Substitutions in an antibody Fv against an MSMEG_0570 family protein

The target was a bacterial nitrogen starvation response protein of the MSMEG_0570 family.

Target sequence: MPEIYFHVRWPDGVTQRCYSPSTVVEDYLVAGREYELTDFVERSRTALGIAGERVKEKFGFYCTGASDQLAQIERTAVVYAAADGAKVTVESLVNADGSRR

Starting Fv, with heavy and light chains each numbered sequentially: VH: QVQLVQSGAEVKKPGSSVKVSCKASGYTFTSYVYEWVRQAPGQGLEWMGIIFAGENDVDYNQRFKGRVTITADESTSTAYMELSSLRSEDTAVYYCARWYWSDDELEQLWGQGTLVTVSS VL: DIVMTQTPLSLSVTPGQPASISCRSSQSLVNKKGKSSLHWYLQKPGQSPQLLIYEASKRASGVPDRFSGSGSGTDFTLKISRVEAEDVGVYYCMQATQGPHTFGQGTKLEIK

Computed backbone of the complex, before any changes:
Amino acid sequence: MPEIYFHVRWPDGVTQRCYSPSTVVEDYLVAGREYELTDFVERSRTALGIAGERVKEKFGFYCTGASDQLAQIERTAVVYAAADGAKVTVESLVNADGSRR
Amino acid sequence: QVQLVQSGAEVKKPGSSVKVSCKASGYTFTSYVYEWVRQAPGQGLEWMGIIFAGENDVDYNQRFKGRVTITADESTSTAYMELSSLRSEDTAVYYCARWYWSDDELEQLWGQGTLVTVSS
Amino acid sequence: DIVMTQTPLSLSVTPGQPASISCRSSQSLVNKKGKSSLHWYLQKPGQSPQLLIYEASKRASGVPDRFSGSGSGTDFTLKISRVEAEDVGVYYCMQATQGPHTFGQGTKLEIK
């Protein structure tokens, strides 16, 4: 099952349910781990880029879900960009039904 | 055992709409890709569109140009195809097919088909 | 749209004999990873289509190994090493390399 979700907690405690059309995000983000803000964004960009490419390779269409998710992460990260040492926690990676990975 | 069960046959008048459902049973819905394909009597297969159910990303065959709407409801594991402004040439069996994949595998299930007959 | 052309459109085979079906696309189906999103289906009489071969050469789950697929680019072949009575039906190729996805016209296989 290629699609999964990663739940993140932003530096101020706000949580977000993030979508990936591919399990490749598991190669870049680890449940329970805290990341520097810029590192989290770069890992997310890389993983969602690969995920979108896999959808394109299989079905011949760009996955707007992957690109929209990345844009949302990037916009949210701007909110915290001025905070020195801002951290993002990946709380879990789950299947669409909420079961843990 | 995972199955796709489609809604029953329908008889429709020209100009009306039909909405066909496609429910996954015996399996908890995760993230899947659904395709809709139709087959007019005695004819081959014609692709209608695709939905990525996790984000409701849809793409359509432009041949149907605004008449087809494909949706999915993850909470009920059900995909839908609605075809509007029906014409007699829309008489066909409508199939849903569900894909899922990993890096090395691609798997697919098909519904049993739904006959839609469009007549005066 | 990518046009998929199957040959032959019909074939009649003695049980136990091999069968071969060709599919040609109007443009290359090779992606940047070197794979072709070309799939083969069988629609048995009165049934829904079912996936036989995906990505040109990979057998779908539960498909007997007498079915094989080959080819790349624009020319693809489905082979059945020994046709059995249960293999009757219409075979379709389909490309998923770009939208709209498109099917070949179908090849009807009959037992003589």

All structures and binding outcomes described here were predicted by computation, and none was measured.

The first trial changed heavy Glu55 to Phe in CDR-H2, where the glutamate lay against target Tyr19. The substitution was predicted to be beneficial and entered the parent sequence, the best design at each stage. The ring kept the Tyr19 contact and reached target Cys63 and Gly65, suggesting that this patch suited an aromatic surface better than a carboxylate.

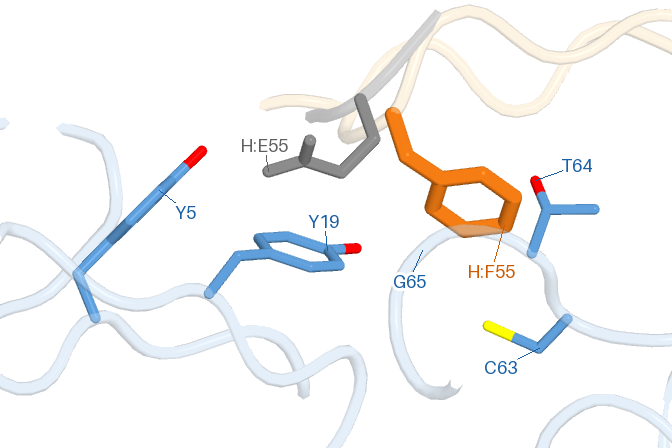
Heavy Glu55 to Phe, with the old side chain in gray, the new one in orange, and target residues including Tyr19, Cys63 and Gly65 in blue. In every panel, a dashed line is a polar contact in that particular model; some don't hold up in repeat predictions, and the text doesn't count them.

Heavy Asp57, a CDR-H2 residue that touched and hydrogen-bonded to target Thr64, was next changed to Ser. The predicted effect was positive, and the substitution was kept. Serine preserved the hydrogen bond, so a small neutral side chain probably did the same job at a lower cost in shedding water.

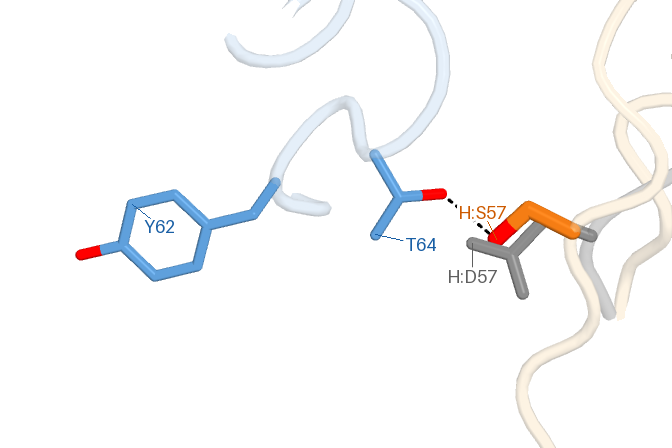
Heavy Asp57 to Ser, with target Tyr62 and Thr64.

The third trial changed heavy Gly54 to Asn in CDR-H2, where glycine only grazed target Glu3, Tyr5 and Tyr19. This was predicted to be deleterious. Asparagine formed a hydrogen bond to Tyr5, but heavy Phe55 lost contact with target Met1. The loop may have depended on the small size or flexibility of glycine.

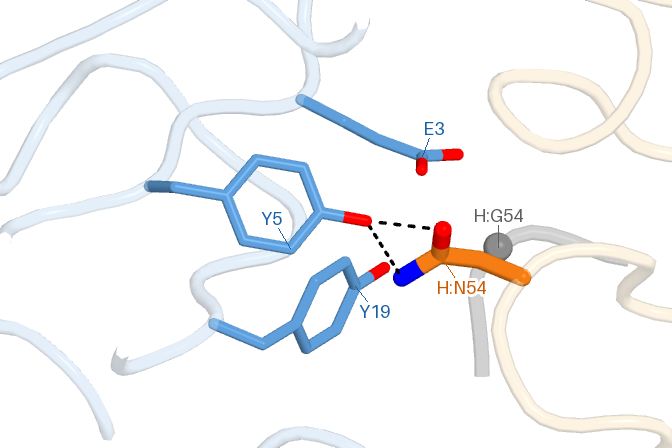
Heavy Gly54 to Asn, with target Glu3, Tyr5 and Tyr19.

In CDR-L1, light Lys33 formed a salt bridge with target Glu57 while lying near the positive target Arg54. Changing Lys33 to Arg had a negative predicted effect. The contacts stayed the same and did not explain the result, although the bulkier cation may have been harder to accommodate beside Arg54.

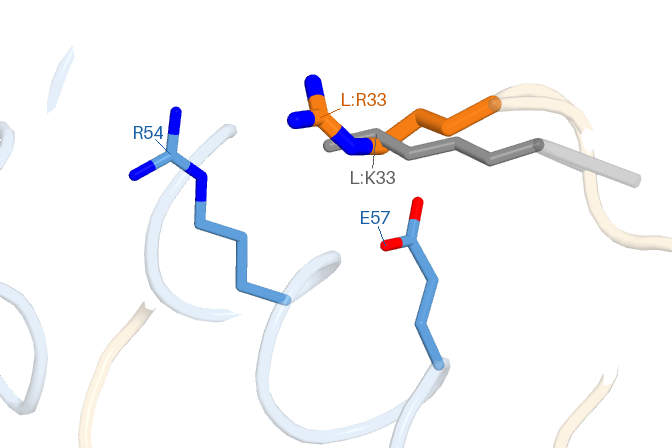
Light Lys33 to Arg, with target Arg54 and Glu57.

The fifth trial returned heavy Phe55 to Glu, removing a ring that touched target Met1, Tyr19, Cys63 and Gly65. The reversal was predicted to be strongly deleterious. Glutamate hydrogen-bonded to the Gly65 backbone but no longer reached Met1 or Cys63, and the polar bond apparently could not replace the aromatic packing.

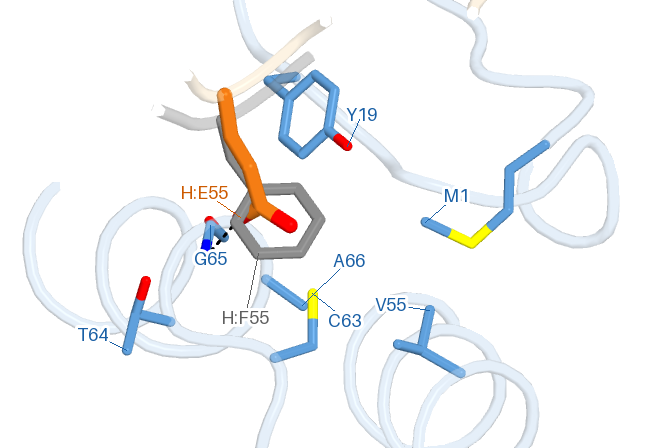
Heavy Phe55 to Glu, with target residues including Met1, Tyr19, Cys63 and Gly65.

The sixth trial combined heavy Ser31 to Asn in CDR-H1 with heavy Trp101 to Ile in CDR-H3. The serine had hydrogen-bonded to target Glu3 and, backbone to backbone, to target Met1; the tryptophan had covered target Met1, Pro2, Val55, Lys58 and Phe59. The predicted effect was strongly negative. Asn31 made neither bond, and Ile101 lost Pro2 and Val55 while gaining a backbone bond to Met1. Either substitution could have been responsible.

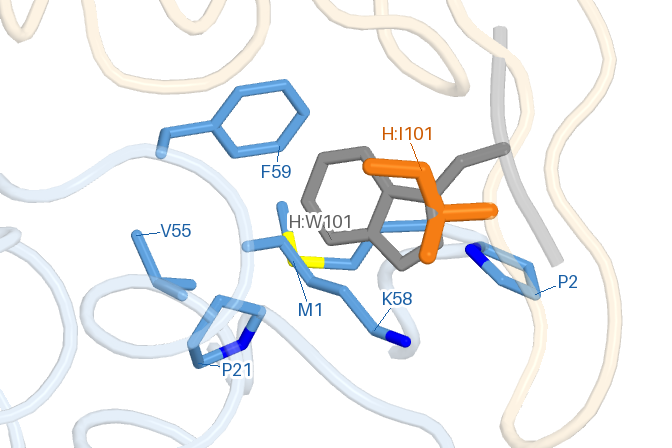
Heavy Trp101 to Ile, with target residues including Met1, Pro2, Val55, Lys58 and Phe59.

Light Glu55 in CDR-L2, the salt-bridge partner of target Lys58, was then changed to Leu. This was predicted to be highly deleterious. Leucine only brushed target Glu57, and the bridge from light Lys33 to Glu57 also disappeared. Leaving Lys58 without its countercharge was the likely cause.

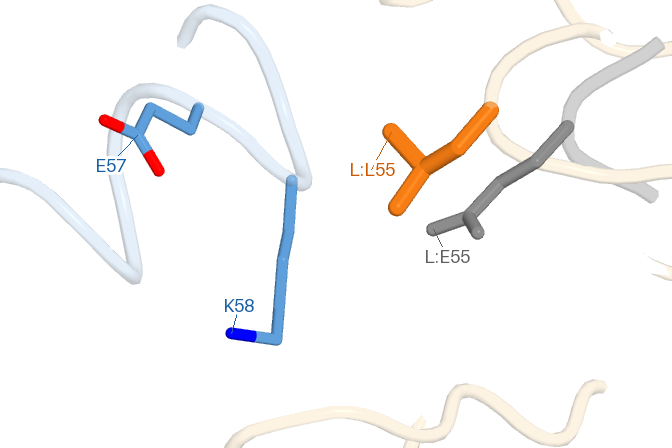
Light Glu55 to Leu, with target Glu57 and Lys58.

The eighth trial paired heavy Phe55 to Trp with light Lys33 to Asn. The phenylalanine had contacted target Met1, Tyr19, Cys63 and Gly65, and the lysine had paired with target Glu57 near Arg54. The predicted effect was positive, and both substitutions joined the parent sequence. The indole extended to target Pro21, Val55 and Thr64, hydrogen-bonding to the last. Asn33 hydrogen-bonded to Glu57, while light Lys35 took over the salt bridge. Broader packing and less repulsion from Arg54 were both plausible, but their contributions were not separated.

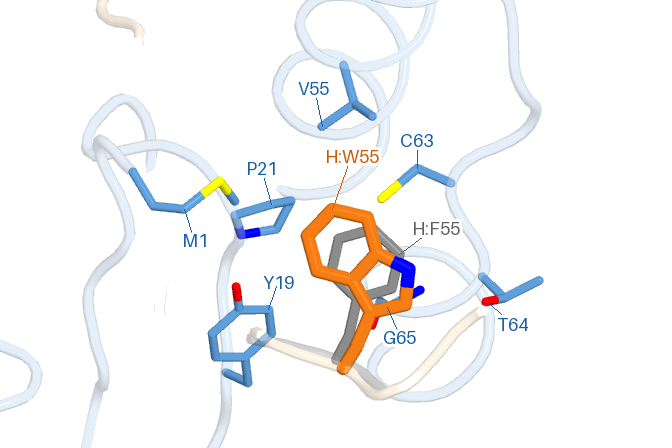
Heavy Phe55 to Trp, with target residues including Tyr19, Pro21, Val55 and Thr64.

Next, heavy Ser31, with its hydrogen bonds to target Met1 and Glu3, was changed to Asp. The substitution was predicted to be deleterious. Aspartate rested against target Pro2 and Glu3 without either bond, and its charge probably repelled Glu3.

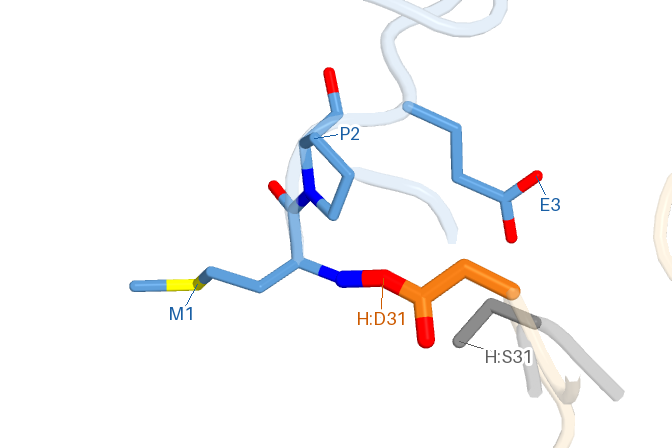
Heavy Ser31 to Asp, with target Met1, Pro2 and Glu3.

The tenth trial changed heavy Tyr100 to Leu in CDR-H3, where the ring made only marginal contact with target Met1. The predicted effect was negative. Leucine had no consistent target contact, and heavy Ser31, Trp55 and Trp101 each lost an interaction with Met1. The tyrosine may have helped to organize the site around the target's N-terminus.

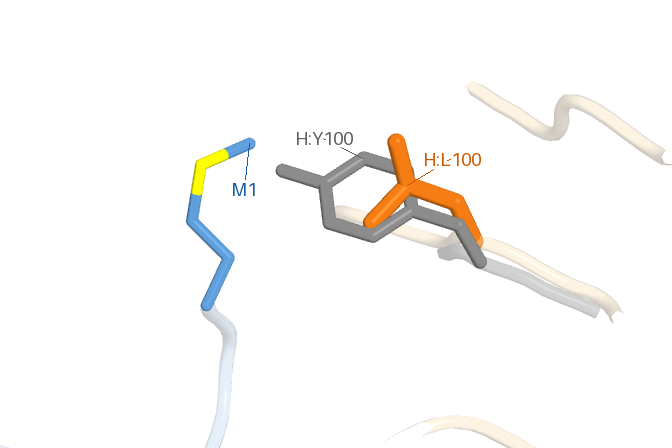
Heavy Tyr100 to Leu, with target Met1.

In the same loop, heavy Ser102 lay just within reach of target Pro2 and Lys58. Changing it to Thr was predicted to be neutral, and the parent sequence was retained. Threonine was equally peripheral, so its extra methyl group presumably had little to act on.

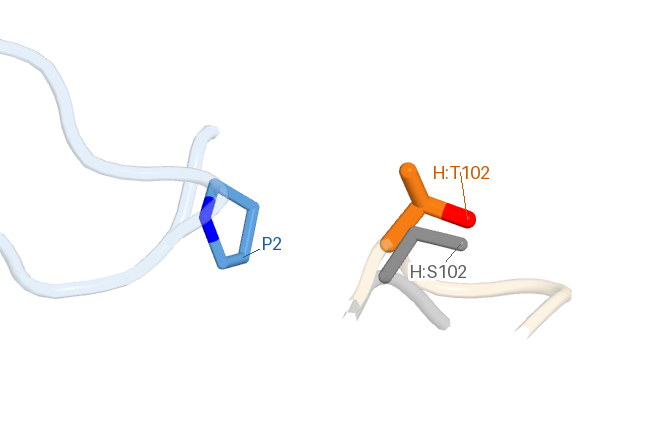
Heavy Ser102 to Thr, with target Pro2.

The twelfth trial changed light Asn33 to Arg, replacing a hydrogen-bond partner of target Glu57. A strongly negative effect was predicted. Arginine formed a salt bridge with Glu57 but brought positive charge back beside target Arg54. Elsewhere, heavy Ser31 and Trp55 lost interactions with target Met1, and Trp55 its bond to target Thr64. Both arginine trials suggested that the salt bridge did not repay the cost of a large cation here.

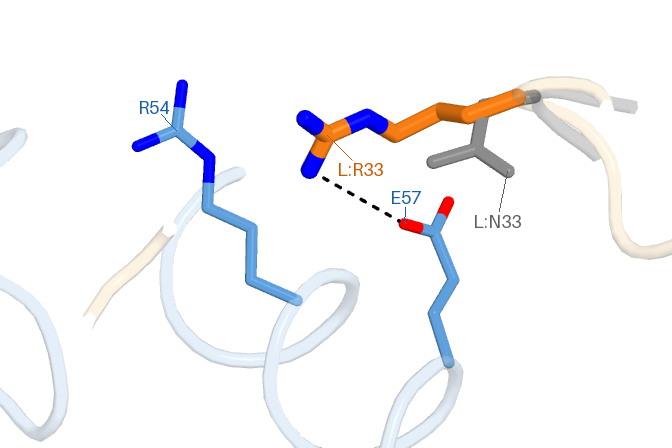
Light Asn33 to Arg, with target Arg54 and Glu57.

Light Gln98 in CDR-L3, which skimmed target Gly60, was shortened to Asn. The substitution was predicted to be neutral and was not kept. Asparagine made only glancing contact with target Lys56 and Gly60, consistent with a position at the edge of the interface. The salt bridge from light Lys35 to target Glu57 was lost, but so was its unfavorable approach to target Lys58.

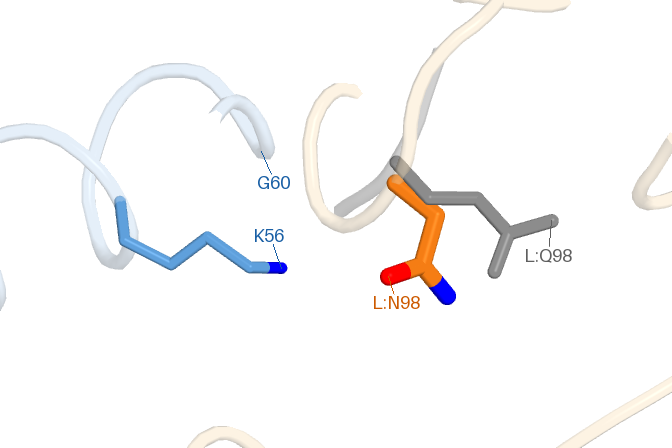
Light Gln98 to Asn, with target Lys56 and Gly60.

The fourteenth trial changed heavy Phe52 to Asp in CDR-H2, where the ring sat against target Val55, Phe59 and Phe61. This was predicted to be strongly deleterious. The complex could not be modelled reliably, so no new contacts could be assigned. A short, charged side chain was probably a poor match for this hydrophobic cluster.

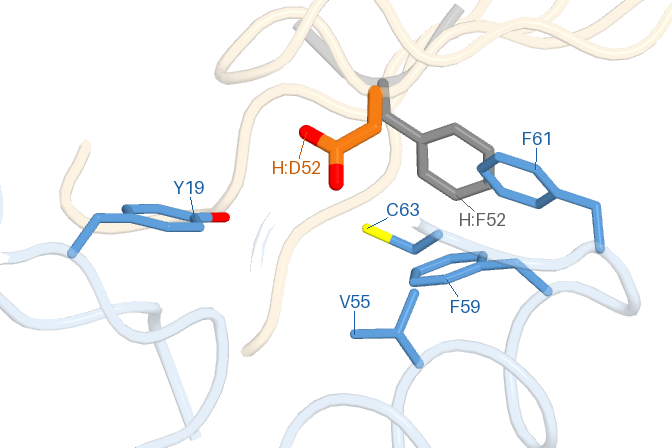
Heavy Phe52 to Asp, with target residues including Val55, Phe59 and Phe61.

Heavy Ser31 to Asn was then combined with heavy Ser57 to Asp. The first serine had bonded to target Met1 and Glu3, and the second to target Thor64. Together the substitutions had a negative predicted effect. Asn31 hydrogen-bonded to target Glu3 and Tyr5 but lost Met1. Asp57 kept the Thr64 bond, whereas heavy Trp55 lost its own along with its Met1 contact. Poorer engagement of Met1 may have mattered, though neither substitution was isolated here.

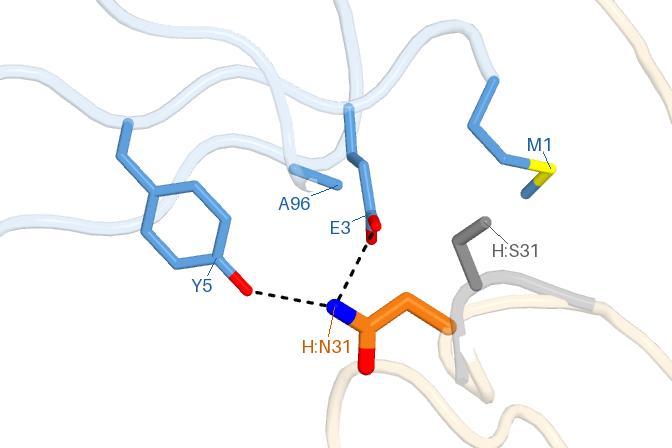
Heavy Ser31 to Asn, with target Met1, Glu3, Tyr5 and Ala96.

The sixteenth trial changed light Lys35 to Tyr in CDR-L1, where lysine paired with target Glu57 close to target Lys58. The substitution was predicted to be deleterious. Tyrosine found no stable partner on the target, and heavy Ser31 lost its backbone bond to target Met1. Light Asn31 came into contact with Glu57, which apparently did not compensate for these losses.

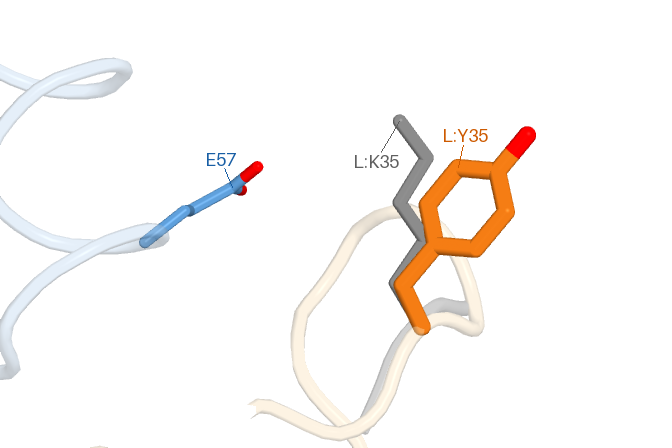
Light Lys35 to Tyr, with target Glu57.

Another trial changed heavy Ser31 to Thr, adding a methyl group to the residue bonded to target Met1 and Glu3. The predicted effect was negative. Threonine still touched both and made a backbone hydrogen bond to Glu3, but lost the one to Met1. Heavy Tyr100 engaged Met1 while heavy Trp55 and Trp101 released it, suggesting that even a small branch displaced the target's N-terminus.

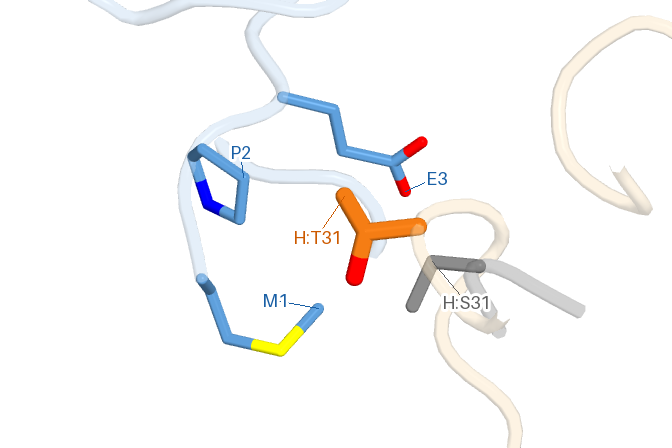
Heavy Ser31 to Thr, with target Met1, Pro2 and Glu3.

The eighteenth trial combined heavy Ser31 to Met, at the same Met1 and Glu3 site, with heavy Asp59 to Pro in CDR-H2, where aspartate touched target Phe61. The pair was predicted to be deleterious. Met31 exchanged the serine's bonds for contact with target Ala96, while Pro59 still touched Phe61. Heavy Phe52 lost Phe61, and heavy Trp55 lost target Met1 and Pro21, although other residues gained contacts near the N-terminus. Either the missing serine bonds or a backbone constrained by proline could have accounted for the result.

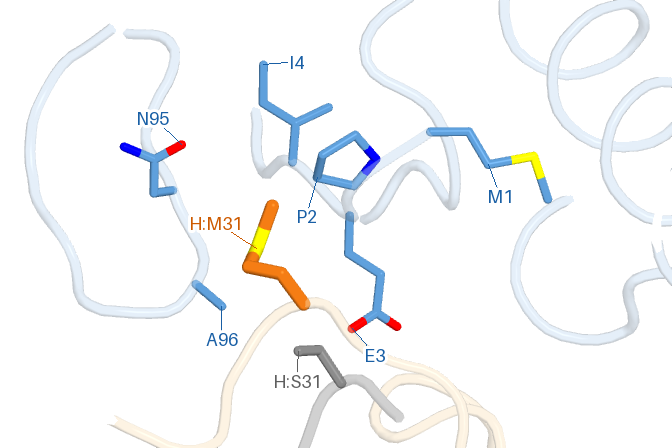
Heavy Ser31 to Met, with target residues including Met1, Glu3 and Ala96.

The best design was the parent sequence established in the eighth trial, carrying heavy Glu55 to Trp, heavy Asp57 to Ser and light Lys33 to Asn. Relative to the start, the combined predicted effect was strongly positive, and the interface was modelled with confidence.

Final Fv: VH: QVQLVQSGAEVKKPGSSVKVSCKASGYTFTSYVYEWVRQAPGQGLEWMGIIFAGWNSVDYNQRFKGRVTITADESTSTAYMELSSLRSEDTAVYYCARWYWSDDELEQLWGQGTLVTVSS VL: DIVMTQTPLSLSVTPGQPASISCRSSQSLVNKNGKSSLHWYLQKPGQSPQLLIYEASKRASGVPDRFSGSGSGTDFTLKISRVEAEDVGVYYCMQATQGPHTFGQGTKLEIK

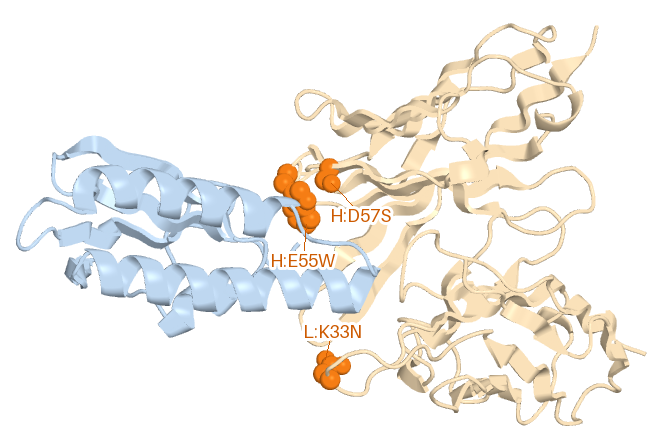
The final complex, with the target in pale blue, the binder in pale orange, and side chains that differ from the start as orange spheres.

Overall, the predictions favored an aromatic heavy-chain surface: Phe52 against target Val55, Phe59 and Phe61, and a large ring at position 55 against target Tyr19 and the Cys63 to Gly65 stretch. Heavy Trp101 spanned the target's N-terminus, Lys58 and Phe59, although its contribution was never isolated, and heavy Tyr100 was preferred to leucine beside it. Around these rings, small heavy-chain residues were favored, namely Gly54, Ser57 bonded to target Thor64, and Ser31 bonded to target Met1 and Glu3.

On the light chain, the predictions favored polar partners for the target's charged helix, with Glu55 opposite target Lys58, and Lys35 and a neutral Asn33 opposite target Glu57. They disfavored arginine at light 33, loss of the charge at light 35 or 55, acidic side chains at heavy 31, 52, 55 and 57, and added bulk at heavy 31 or 54. Conservative substitutions at heavy 102 and light 98 made little predicted difference.